The target is a protein annotated only as containing a DUF2185 domain, where DUF means "domain of unknown function"; the sequence used here may be just one domain of it. The binder is a small two-helix protein of 68 residues. Everything below, from the shapes of the complexes to the verdict on each variant, comes from computation and not from the bench, so whether any of these designs really binds is unknown.

Target sequence: MSNDWAFAEPQTHAVVTLKQITEGEAPILLVFHEKSDGDWLFLDGGPFSVEEASLVPFQTIATLDPSIVELAKLPPGWTAKRSARGEPWQCSPSKELPEA

Starting binder sequence: SNSRKEEIRQRLKDLDKQQTKFKKAILFQGIYRKENGGYYSEEELKESLKYMKEYFDKKREKLEKLLQ

This is the structural model for those sequences.
Amino acid sequence: MSNDWAFAEPQTHAVVTLKQITEGEAPILLVFHEKSDGDWLFLDGGPFSVEEASLVPFQTIATLDPSIVELAKLPPGWTAKRSARGEPWQCSPSKELPEA
Amino acid sequence: SNSRKEEIRQRLKDLDKQQTKFKKAILFQGIYRKENGGYYSEEELKESLKYMKEYFDKKREKLEKLLQ
Repeated sequence: MSNDWAFAEPQTHAVVTLKQITEGEAPILLVFHEKSDGDWLFLDGGPFSVEEASLVPFQTIATLDPSIVELAKLPPGWTAKRSARGEPWQCSPSKELPEA
Repeated sequence: SNSRKEEIRQRLKDLDKQQTKFKKAILFQGIYRKENGGYYSEEELKESLKYMKEYFDKKREKLEKLLQ
């Protein structure tokens, strides 16, 4: 049993992810910790479909893939990526978003 | 009722917040499309953003009709 929560945000904090990730169909390969508002995004690096996008509690993602705990200290404005589940995270400052 | 209309207005605010968050997801994932990251097609990104705007516009329109 663990009462440890490694992230600064509470377990109930809403994070962006994809239904294919929450359903176990795709791995988390791309993680963004957004600078402007502290959003967390957990993505698979594939094509984005708005119908597949969802907001879930942070705890949901951590339960699904405990390896994200390695990113607990990923600063706002940083990106983590990996080539496959089980590979090391490669962290870097996020690229600037284009204007909408 | 005012309570019902206020609930619908809150749902409209929630839609706006959701659209903002999903727009970030499209932009970031478009930049890092493959395993090693990077931008593959500006055209695909523009199409995804256009589709998402239409998706939320339709949802917003349905809610706004309930306020009439």

The binder's site on the target is mostly strand, with a greasy centre: Val16, Leu30, Phe32, Leu41, Leu43, Ala53 and Leu55. Acidic residues Glu34, Asp37 and Asp39 lie along one part of it. A loop with Gly45, Gly46, Pro47 and Phe48 leads to a short helix with Val50 and Glu51, and a tail from Ser94 to Ala100 adds Lys95, Leu97 and Pro98.

The starting binder lays its first helix across most of this surface, from Gln18 to Tyr32. Its second helix uses Tyr51, Met52, Tyr55 and Phe56 to cover the target's Val50 and Glu51. Each variant below is compared with the baseline, meaning the best design so far, and its edits are kept only if it is predicted to do better.

## Lys21Glu/Phe22Trp

Both edits sit in the middle of the binder's first helix. In the baseline, Lys21 lies against the target's Val16 and Leu55 and forms a salt bridge with Asp39. Its neighbour Phe22 fills a pocket lined by Val16, Ala53, Ser54 and Leu55.

The Lys21Glu/Phe22Trp variant is thought to leave this binder less able to bind the target, so the baseline stands. In the model, Trp22 keeps all of Phe22's contacts and adds Phe48 and Val50. Glu21, however, now sits near the target's Asp37 and Asp39, and the binder's Lys24 loses its own salt bridge with Asp39. Repulsion between like charges is a likely cause, though the two edits were not separated.

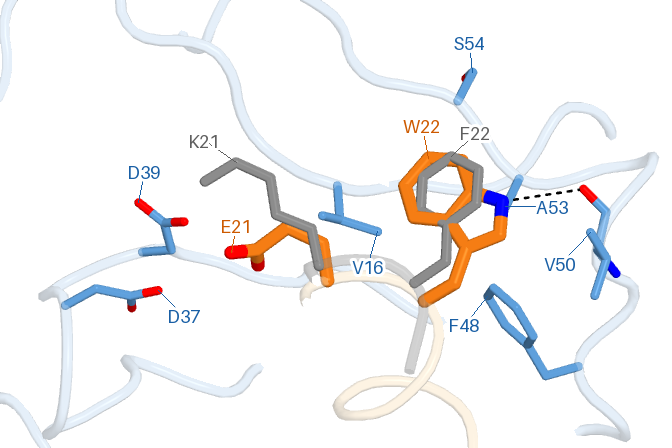
Lys21Glu and Phe22Trp, with old side chains gray, new ones orange and the target's Val16, Asp37, Asp39, Phe48, Val50, Ala53 and Ser54 in blue. Throughout, dashed lines are the polar contacts of just the one model drawn; the description keeps to bonds found in a majority of the models.

## Tyr32His

Tyr32 is near the end of the first helix, where its ring rests on the target's Leu30 and Lys81. Histidine is a smaller, more polar ring.

As far as binding the target goes, Tyr32His is predicted to be neutral, and it is not carried forward. His32 still covers Leu30 and swaps Lys81 for Gly45. A flat ring of either kind seems to be enough here.

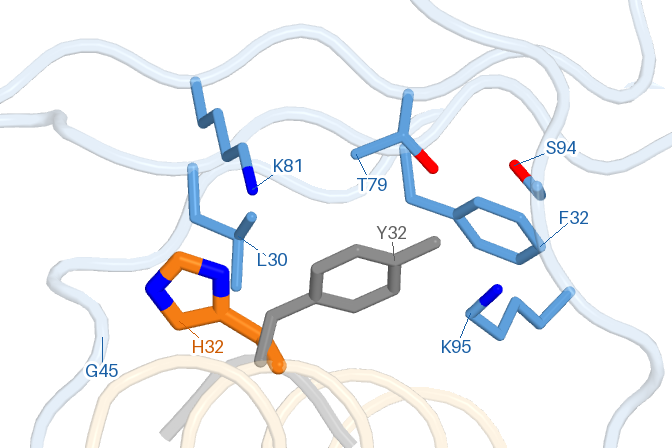
Tyr32His beside the target's Leu30, Phe32, Gly45, Thr79, Lys81, Ser94 and Lys95.

## Tyr32Phe

The same position again, with a more conservative change: phenylalanine keeps the ring that touches Leu30 and Lys81 but drops the hydroxyl.

In the predictions, Tyr32Phe appears inconsequential for binding, and the baseline is unchanged. Phe32 holds on to Leu30 and Lys81 and also reaches Gly45. The hydroxyl had no hydrogen bond to the target in this baseline, so removing it probably costs little.

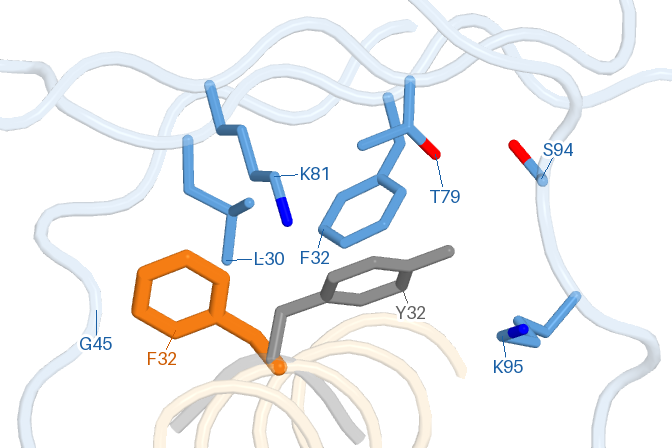
Tyr32Phe beside the target's Leu30, Phe32, Gly45, Thr79, Lys81, Ser94 and Lys95.

## Phe56Val

Phe56 is on the binder's second helix, and its one target contact is Val50, a greasy residue on the target's short helix. Valine is also greasy, but much smaller.

What Phe56Val does to binding, according to the predictions, is weaken it, so Phe56 stays. Val56 has no lasting contact with the target. The likely reason is size: the shorter side chain leaves Val50 less well covered.

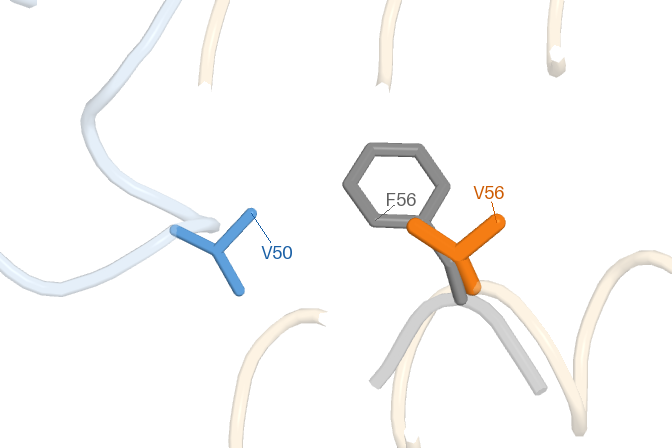
Phe56Val beside the target's Val50.

## Phe28Met

Phe28 belongs to the first helix and lies over the target's Phe32, Glu34 and Leu97. Methionine is similarly greasy, but flexible and not aromatic.

The Phe28Met variant is predicted to leave this binder just as able to bind the target, and the baseline keeps Phe28. Met28 still covers Phe32 and Leu97 but gives up Glu34. Elsewhere, the binder's Glu35 picks up a salt bridge with the target's Lys81. Keeping the two greasy contacts may be what matters most here.

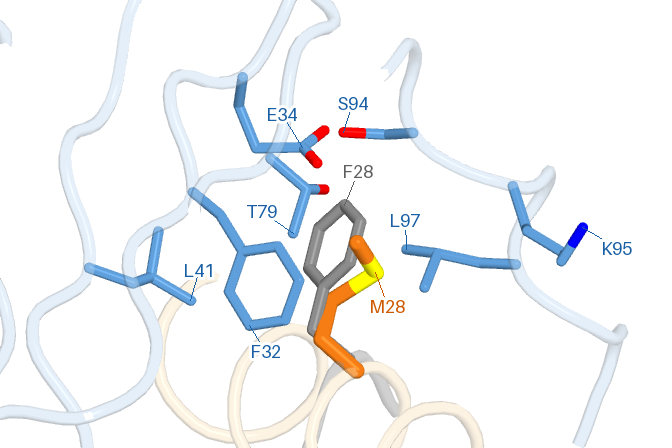
Phe28Met beside the target's Phe32, Glu34, Leu41, Thr79, Ser94, Lys95 and Leu97.

## Lys34Gly

Lys34 sits at the end of the first helix and has no steady contact with the target. Glycine removes the side chain altogether.

As far as binding the target goes, Lys34Gly is expected to be neutral, and the baseline stays as it was. Gly34 makes no contact either. Nearby, the binder's Tyr40 gains the target's Pro47, while Gln29 loses Gly46. With no contact to lose, the side chain seems dispensable.

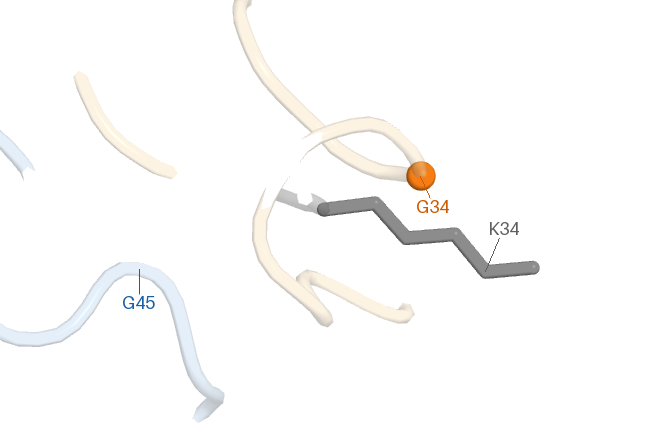
Lys34Gly beside the target's Gly45.

## Lys21Thr/Ala25Val

This variant returns to Lys21, with its salt bridge to the target's Asp39 and its contacts with Val16 and Leu55. It also edits Ala25, one turn further along the helix, a small residue resting on the target's Leu43.

The Lys21Thr/Ala25Val variant appears strongly detrimental to binding in the predictions, so neither edit is kept. Thr21 touches only Val16, and the salt bridge is gone. Val25 does add Phe48 to its contact with Leu43, but the binder's Phe22 loses Val16, Ser54 and Leu55 and shifts to Val50. Losing the positive charge beside an acidic patch may contribute, but the model can't say which edit does the harm.

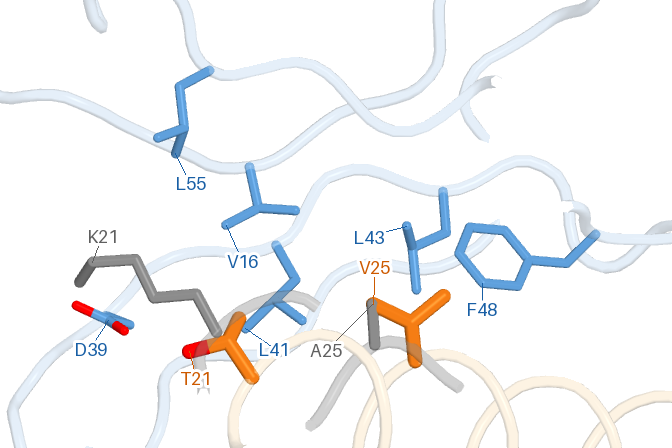
Lys21Thr and Ala25Val beside the target's Val16, Asp39, Leu41, Leu43, Phe48 and Leu55.

## Lys23Tyr/Gln29Asp

Lys23 only grazes the target's Ala100, at the end of the tail. Gln29 is busier: it lies against Leu43, Gly45 and Gly46, and its side chain hydrogen-bonds to the backbone of Asp44, Gly45 and Gly46.

What Lys23Tyr/Gln29Asp does to binding is predicted to be a large weakening, and the baseline is retained. The model cannot place this variant on the target with any confidence, so there are no new contacts to read. Aspartate does bring a negative charge close to the target's Asp44, which may hurt, but the edits were made together.

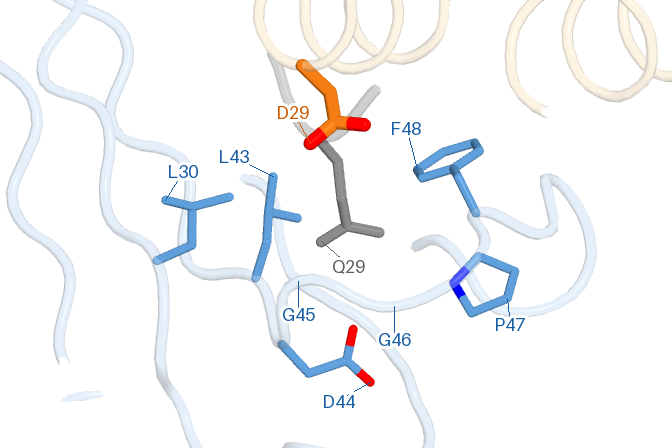
Gln29Asp laid onto the earlier design's pose, beside the target's Leu30, Leu43, Asp44, Gly45, Gly46, Pro47 and Phe48.

## Lys23Arg/Phe28Tyr

Both positions have been edited before. Lys23 lightly touches the target's Ala100, and arginine keeps its positive charge. Phe28 covers Phe32, Glu34 and Leu97, and tyrosine adds a hydroxyl to the same ring.

The Lys23Arg/Phe28Tyr variant is thought to leave this binder better able to bind the target, and it becomes the new baseline. Tyr28 keeps all three of Phe28's contacts and gains a hydrogen bond to Glu34. Arg23 brushes Pro98, Glu99 and Ala100. The added hydrogen bond is a plausible source of the gain, but Arg23 may share in it.

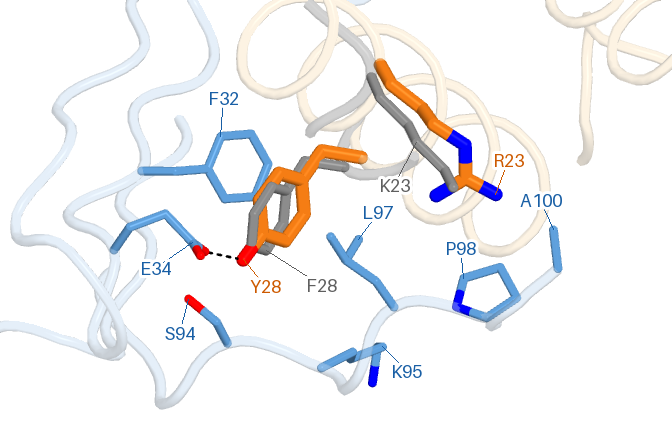
Lys23Arg and Phe28Tyr beside the target's Phe32, Glu34, Ser94, Lys95, Leu97, Pro98 and Ala100.

## Tyr40Phe/Met52Val

Tyr40 is in the loop between the binder's helices and touches the target's Pro47. Met52, on the second helix, rests on Val50.

As far as binding the target goes, Tyr40Phe/Met52Val is predicted to be highly detrimental, and the baseline carries on without it. Neither new side chain has a steady contact with the target. The losses spread, too: the binder's Phe22 drops Val16, Ile31 drops Lys95 and Tyr55 drops Glu51. Valine's smaller size probably explains the lost contact with Val50, but the blame can't be divided between the edits.

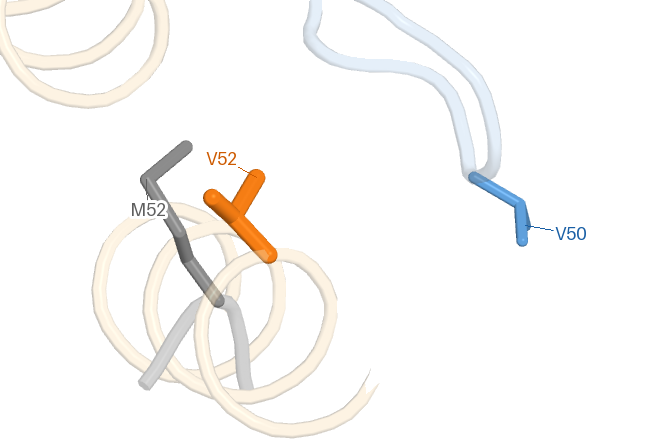
Met52Val beside the target's Val50.

## Leu27Ile/Ile31Lys

These residues face the target's tail. Leu27 sits against Leu97 and Pro98, and Ile31 lies along Lys95.

In the predictions, Leu27Ile/Ile31Lys appears detrimental to binding, and the baseline holds. Ile27 keeps both of Leu27's contacts. Lys31 loses Lys95 and only skims Glu96 and Leu97. A second positive charge near Lys95 is a likely problem, though Ile27 was changed at the same time.

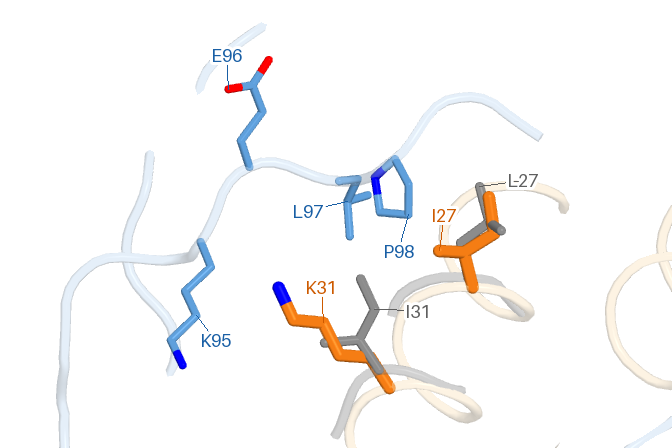
Leu27Ile and Ile31Lys beside the target's Lys95, Glu96, Leu97 and Pro98.

## Phe22Met

Phe22 is edited alone this time. In the baseline it fills the pocket formed by the target's Val16, Ala53, Ser54 and Leu55, and methionine offers a greasy but slimmer, non-aromatic replacement.

What Phe22Met does to binding is weaken it badly, the predictions suggest, so Phe22 remains. Met22 keeps Val16 and Ala53 and gains Val50, but loses Ser54 and Leu55. The binder's Met52 also comes away from Val50. Without the bulk of the ring, the pocket is probably less well filled.

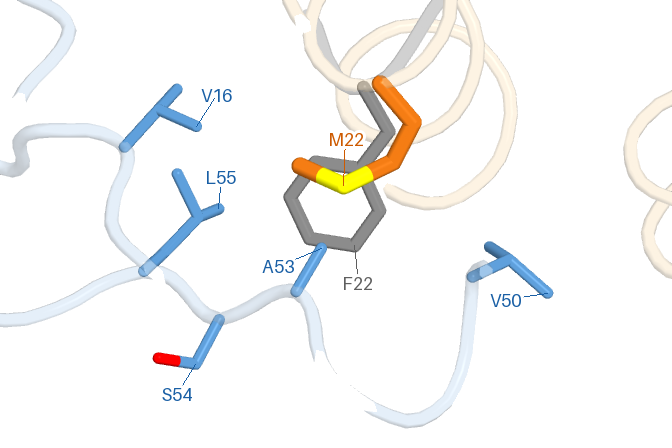
Phe22Met beside the target's Val16, Val50, Ala53, Ser54 and Leu55.

## Arg33Ser

Arg33, near the end of the first helix, stretches over the target's Gly45, Gly46 and Pro47. Serine is far shorter and uncharged.

The Arg33Ser variant is predicted to leave this binder just as able to bind the target, and Arg33 stays in the baseline. Ser33 makes only a glancing contact with Gly45. Arg33 formed no salt bridge or hydrogen bond with the target, so its contacts may have been worth little.

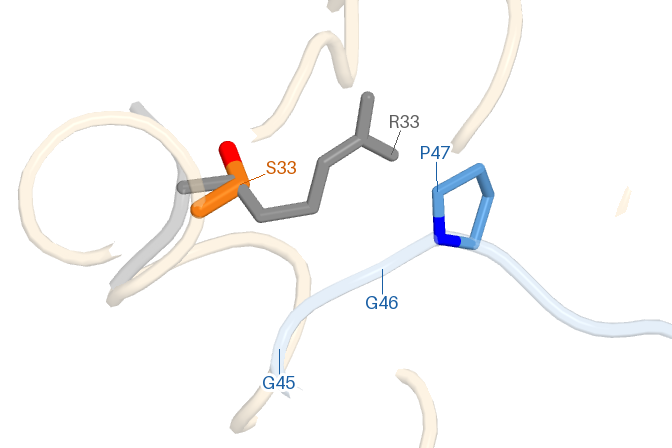
Arg33Ser beside the target's Gly45, Gly46 and Pro47.

## Tyr28Trp

Tyr28, now part of the baseline, covers the target's Phe32, Glu34 and Leu97 and hydrogen-bonds to Glu34. Tryptophan is a larger aromatic that can also form a hydrogen bond.

As far as binding the target goes, Tyr28Trp is expected to be neutral, and Tyr28 is kept. Trp28 retains every contact, including the hydrogen bond, and adds Ser94 and Lys95. Meanwhile, the binder's Lys24 loses its salt bridge with Glu34. That loss may offset the extra contact.

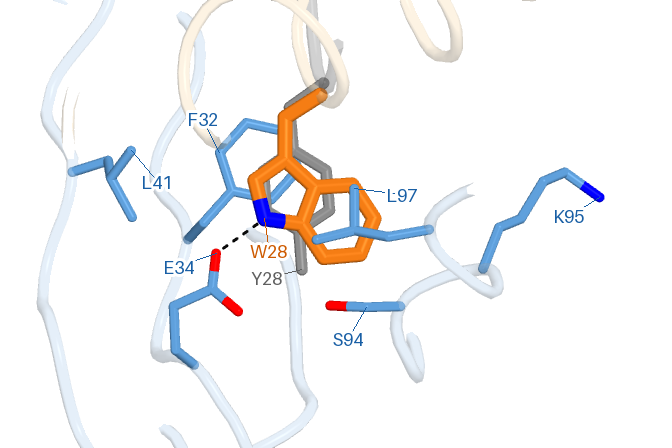
Tyr28Trp beside the target's Phe32, Glu34, Leu41, Ser94, Lys95 and Leu97.

## Gln18Glu/Tyr32Arg

Gln18, early in the interface, has only a light contact with the target's Leu55. Tyr32 in the current baseline reaches Leu30, Phe32 and Thr79, with a hydrogen bond to Thr79.

In the predictions, Gln18Glu/Tyr32Arg appears detrimental to binding, and the baseline is unchanged. Glu18 settles more firmly on Leu55. Arg32 keeps Leu30 and hydrogen-bonds to the backbone of the target's Arg82, but loses Phe32 and Thr79. An arginine close to Lys81 and Arg82 puts like charges together, a likely cost, although the edits were not tested apart.

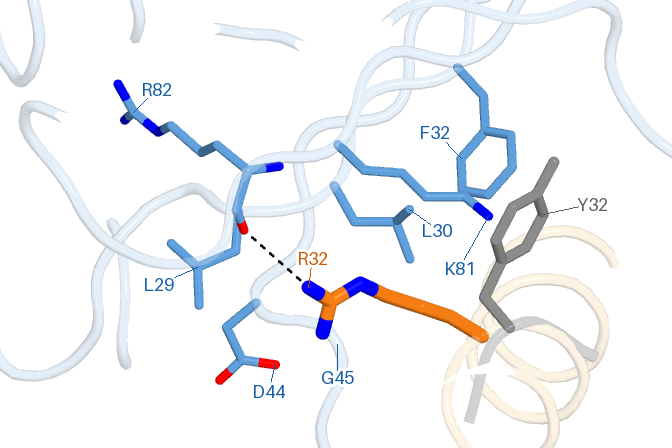
Tyr32Arg beside the target's Leu29, Leu30, Phe32, Asp44, Gly45, Lys81 and Arg82.

## Gln29Thr

Gln29 now touches the target's Leu43, Gly45 and Phe48, and its side chain hydrogen-bonds to the backbone of Gly45 and Gly46. Threonine is shorter and less polar.

What Gln29Thr does to binding is strengthen it, by prediction, and the edit joins the baseline. Thr29 has lost both hydrogen bonds and only lightly meets Leu43, Gly45, Gly46 and Phe48. The binder's Glu35 gains a salt bridge with Lys81. The contacts at position 29 don't explain the improvement.

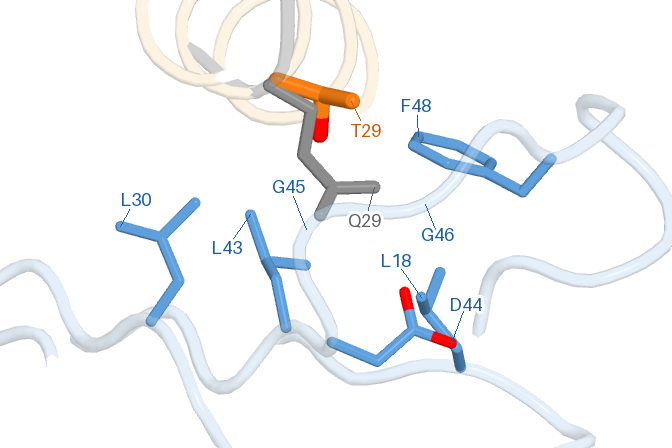
Gln29Thr beside the target's Leu18, Leu30, Leu43, Asp44, Gly45, Gly46 and Phe48.

## Ile26Pro

Ile26 is in the middle of the first helix, against the target's Phe48. Proline is also greasy, but its ring ties up the backbone.

The Ile26Pro variant is thought to leave this binder far less able to bind the target, so Ile26 stays. Pro26 still touches Phe48, yet the binder's Lys21 loses Val16, Tyr32 loses Gly45, and Arg23 loses a hydrogen bond to the backbone of Ala100. Proline disfavours the middle of a helix, and this helix carries most of the interface, which is probably the trouble.

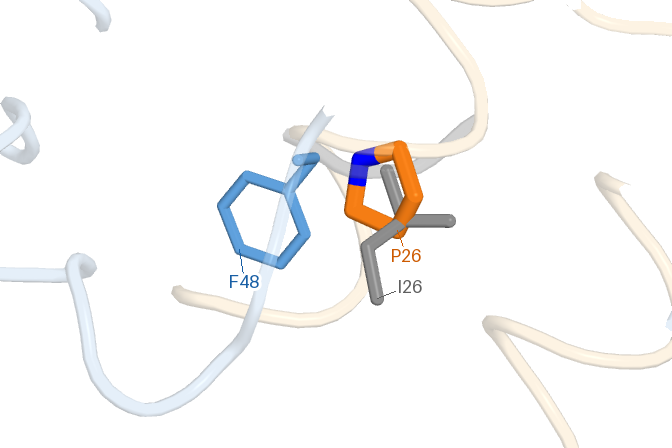
Ile26Pro beside the target's Phe48.

## Tyr32Ile/Tyr51Arg

Tyr32 rests on the target's Leu30, Gly45 and Lys81. Tyr51, on the second helix, lies against Val50 and Glu51 and hydrogen-bonds to Glu51.

As far as binding the target goes, Tyr32Ile/Tyr51Arg is predicted to be detrimental, and both tyrosines remain. Ile32 keeps only Leu30. Arg51 merely grazes Val50 and forms no salt bridge with Glu51, despite its opposite charge. Losing two aromatic rings probably leaves the surface less covered, but the share owed to each is unknown.

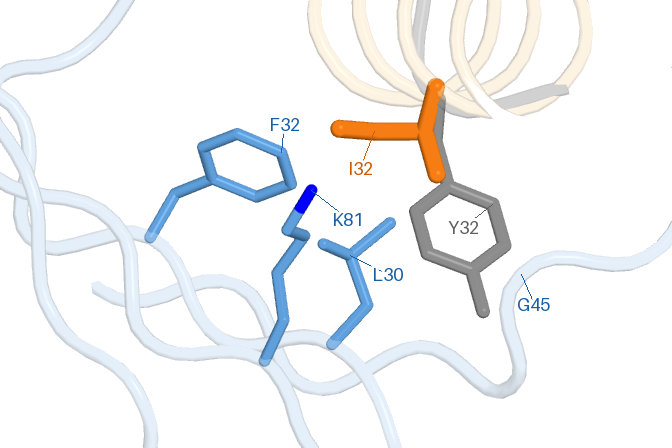
Tyr32Ile beside the target's Leu30, Phe32, Gly45 and Lys81.

## Ile31Gln/Ser48Ala

Ile31 lies along the target's Lys95. Ser48, on the second helix, has no steady contact with the target.

In the predictions, Ile31Gln/Ser48Ala appears inconsequential for binding, and the baseline keeps its original residues. Gln31 trades the contact with Lys95 for a hydrogen bond to the backbone of Glu96, while Ala48 remains clear of the target. That new bond may make up for the lost greasy contact.

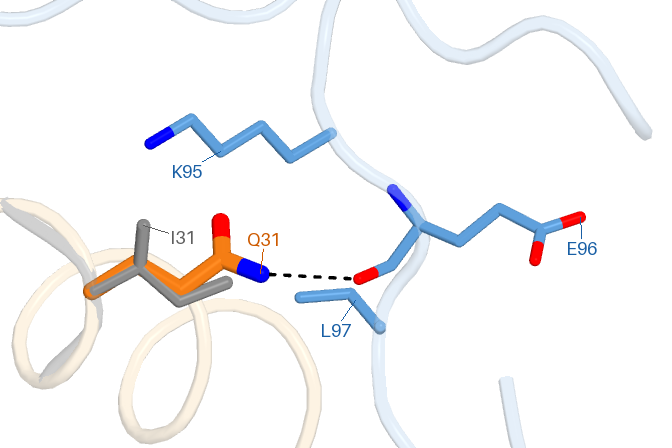
Ile31Gln beside the target's Lys95, Glu96 and Leu97.

## The final design

The best design overall is therefore the start plus three edits: Lys23Arg, Phe28Tyr and Gln29Thr. It is predicted to bind far better than the starting binder, in a confidently modelled pose. In that model, Arg23 hydrogen-bonds to the backbone of the target's Ala100, and Tyr28 keeps its hydrogen bond to Glu34.

Final binder sequence: SNSRKEEIRQRLKDLDKQQTKFRKAILYTGIYRKENGGYYSEEELKESLKYMKEYFDKKREKLEKLLQ

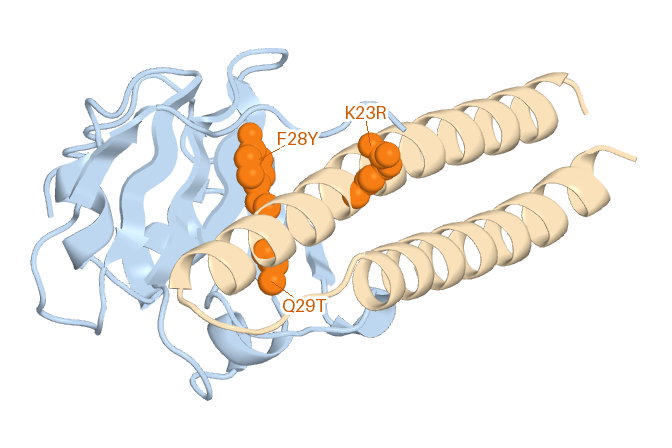
The whole final complex, with the target pale blue, the binder pale orange and the side chains that differ from the start shown as orange spheres.

## What this target wants from a binder

The predictions favor an unbroken first helix with a large aromatic at its core. Phe22 is the clearest case: methionine alone costs a great deal there, and tryptophan did not rescue a variant that also carried Lys21Glu. Proline at position 26 is to be avoided.

Facing the target's Glu34, Asp37 and Asp39, the binder does well with positive charge. Lys24 forms salt bridges with all three but was never edited itself. Lys21 pairs with Asp39, and both variants that replaced it did worse, though each carried a second edit. Near the target's Lys81 and Lys95, added positive charge looks unwise: Arg32 and Lys31 each appeared in weaker variants, again with partners.

Position 28 suits a broad, mostly greasy side chain. Phenylalanine and methionine came out level, as did tyrosine and tryptophan, and tyrosine arrived in an improved variant alongside Arg23. Position 32 accepts tyrosine, phenylalanine or histidine, while isoleucine and arginine appeared only in weaker pairs. Position 29 favors a small threonine over glutamine, for reasons the contacts don't show, and aspartate there is a risk.

On the second helix, the target's Val50 wants large greasy cover. Phe56 should not shrink to valine, and Met52 probably shouldn't either, though that edit came with Tyr40Phe. Tyr51 is best left alone on present evidence. Positions 33 and 34 tolerate a small residue, which makes them sensible places to change for other reasons.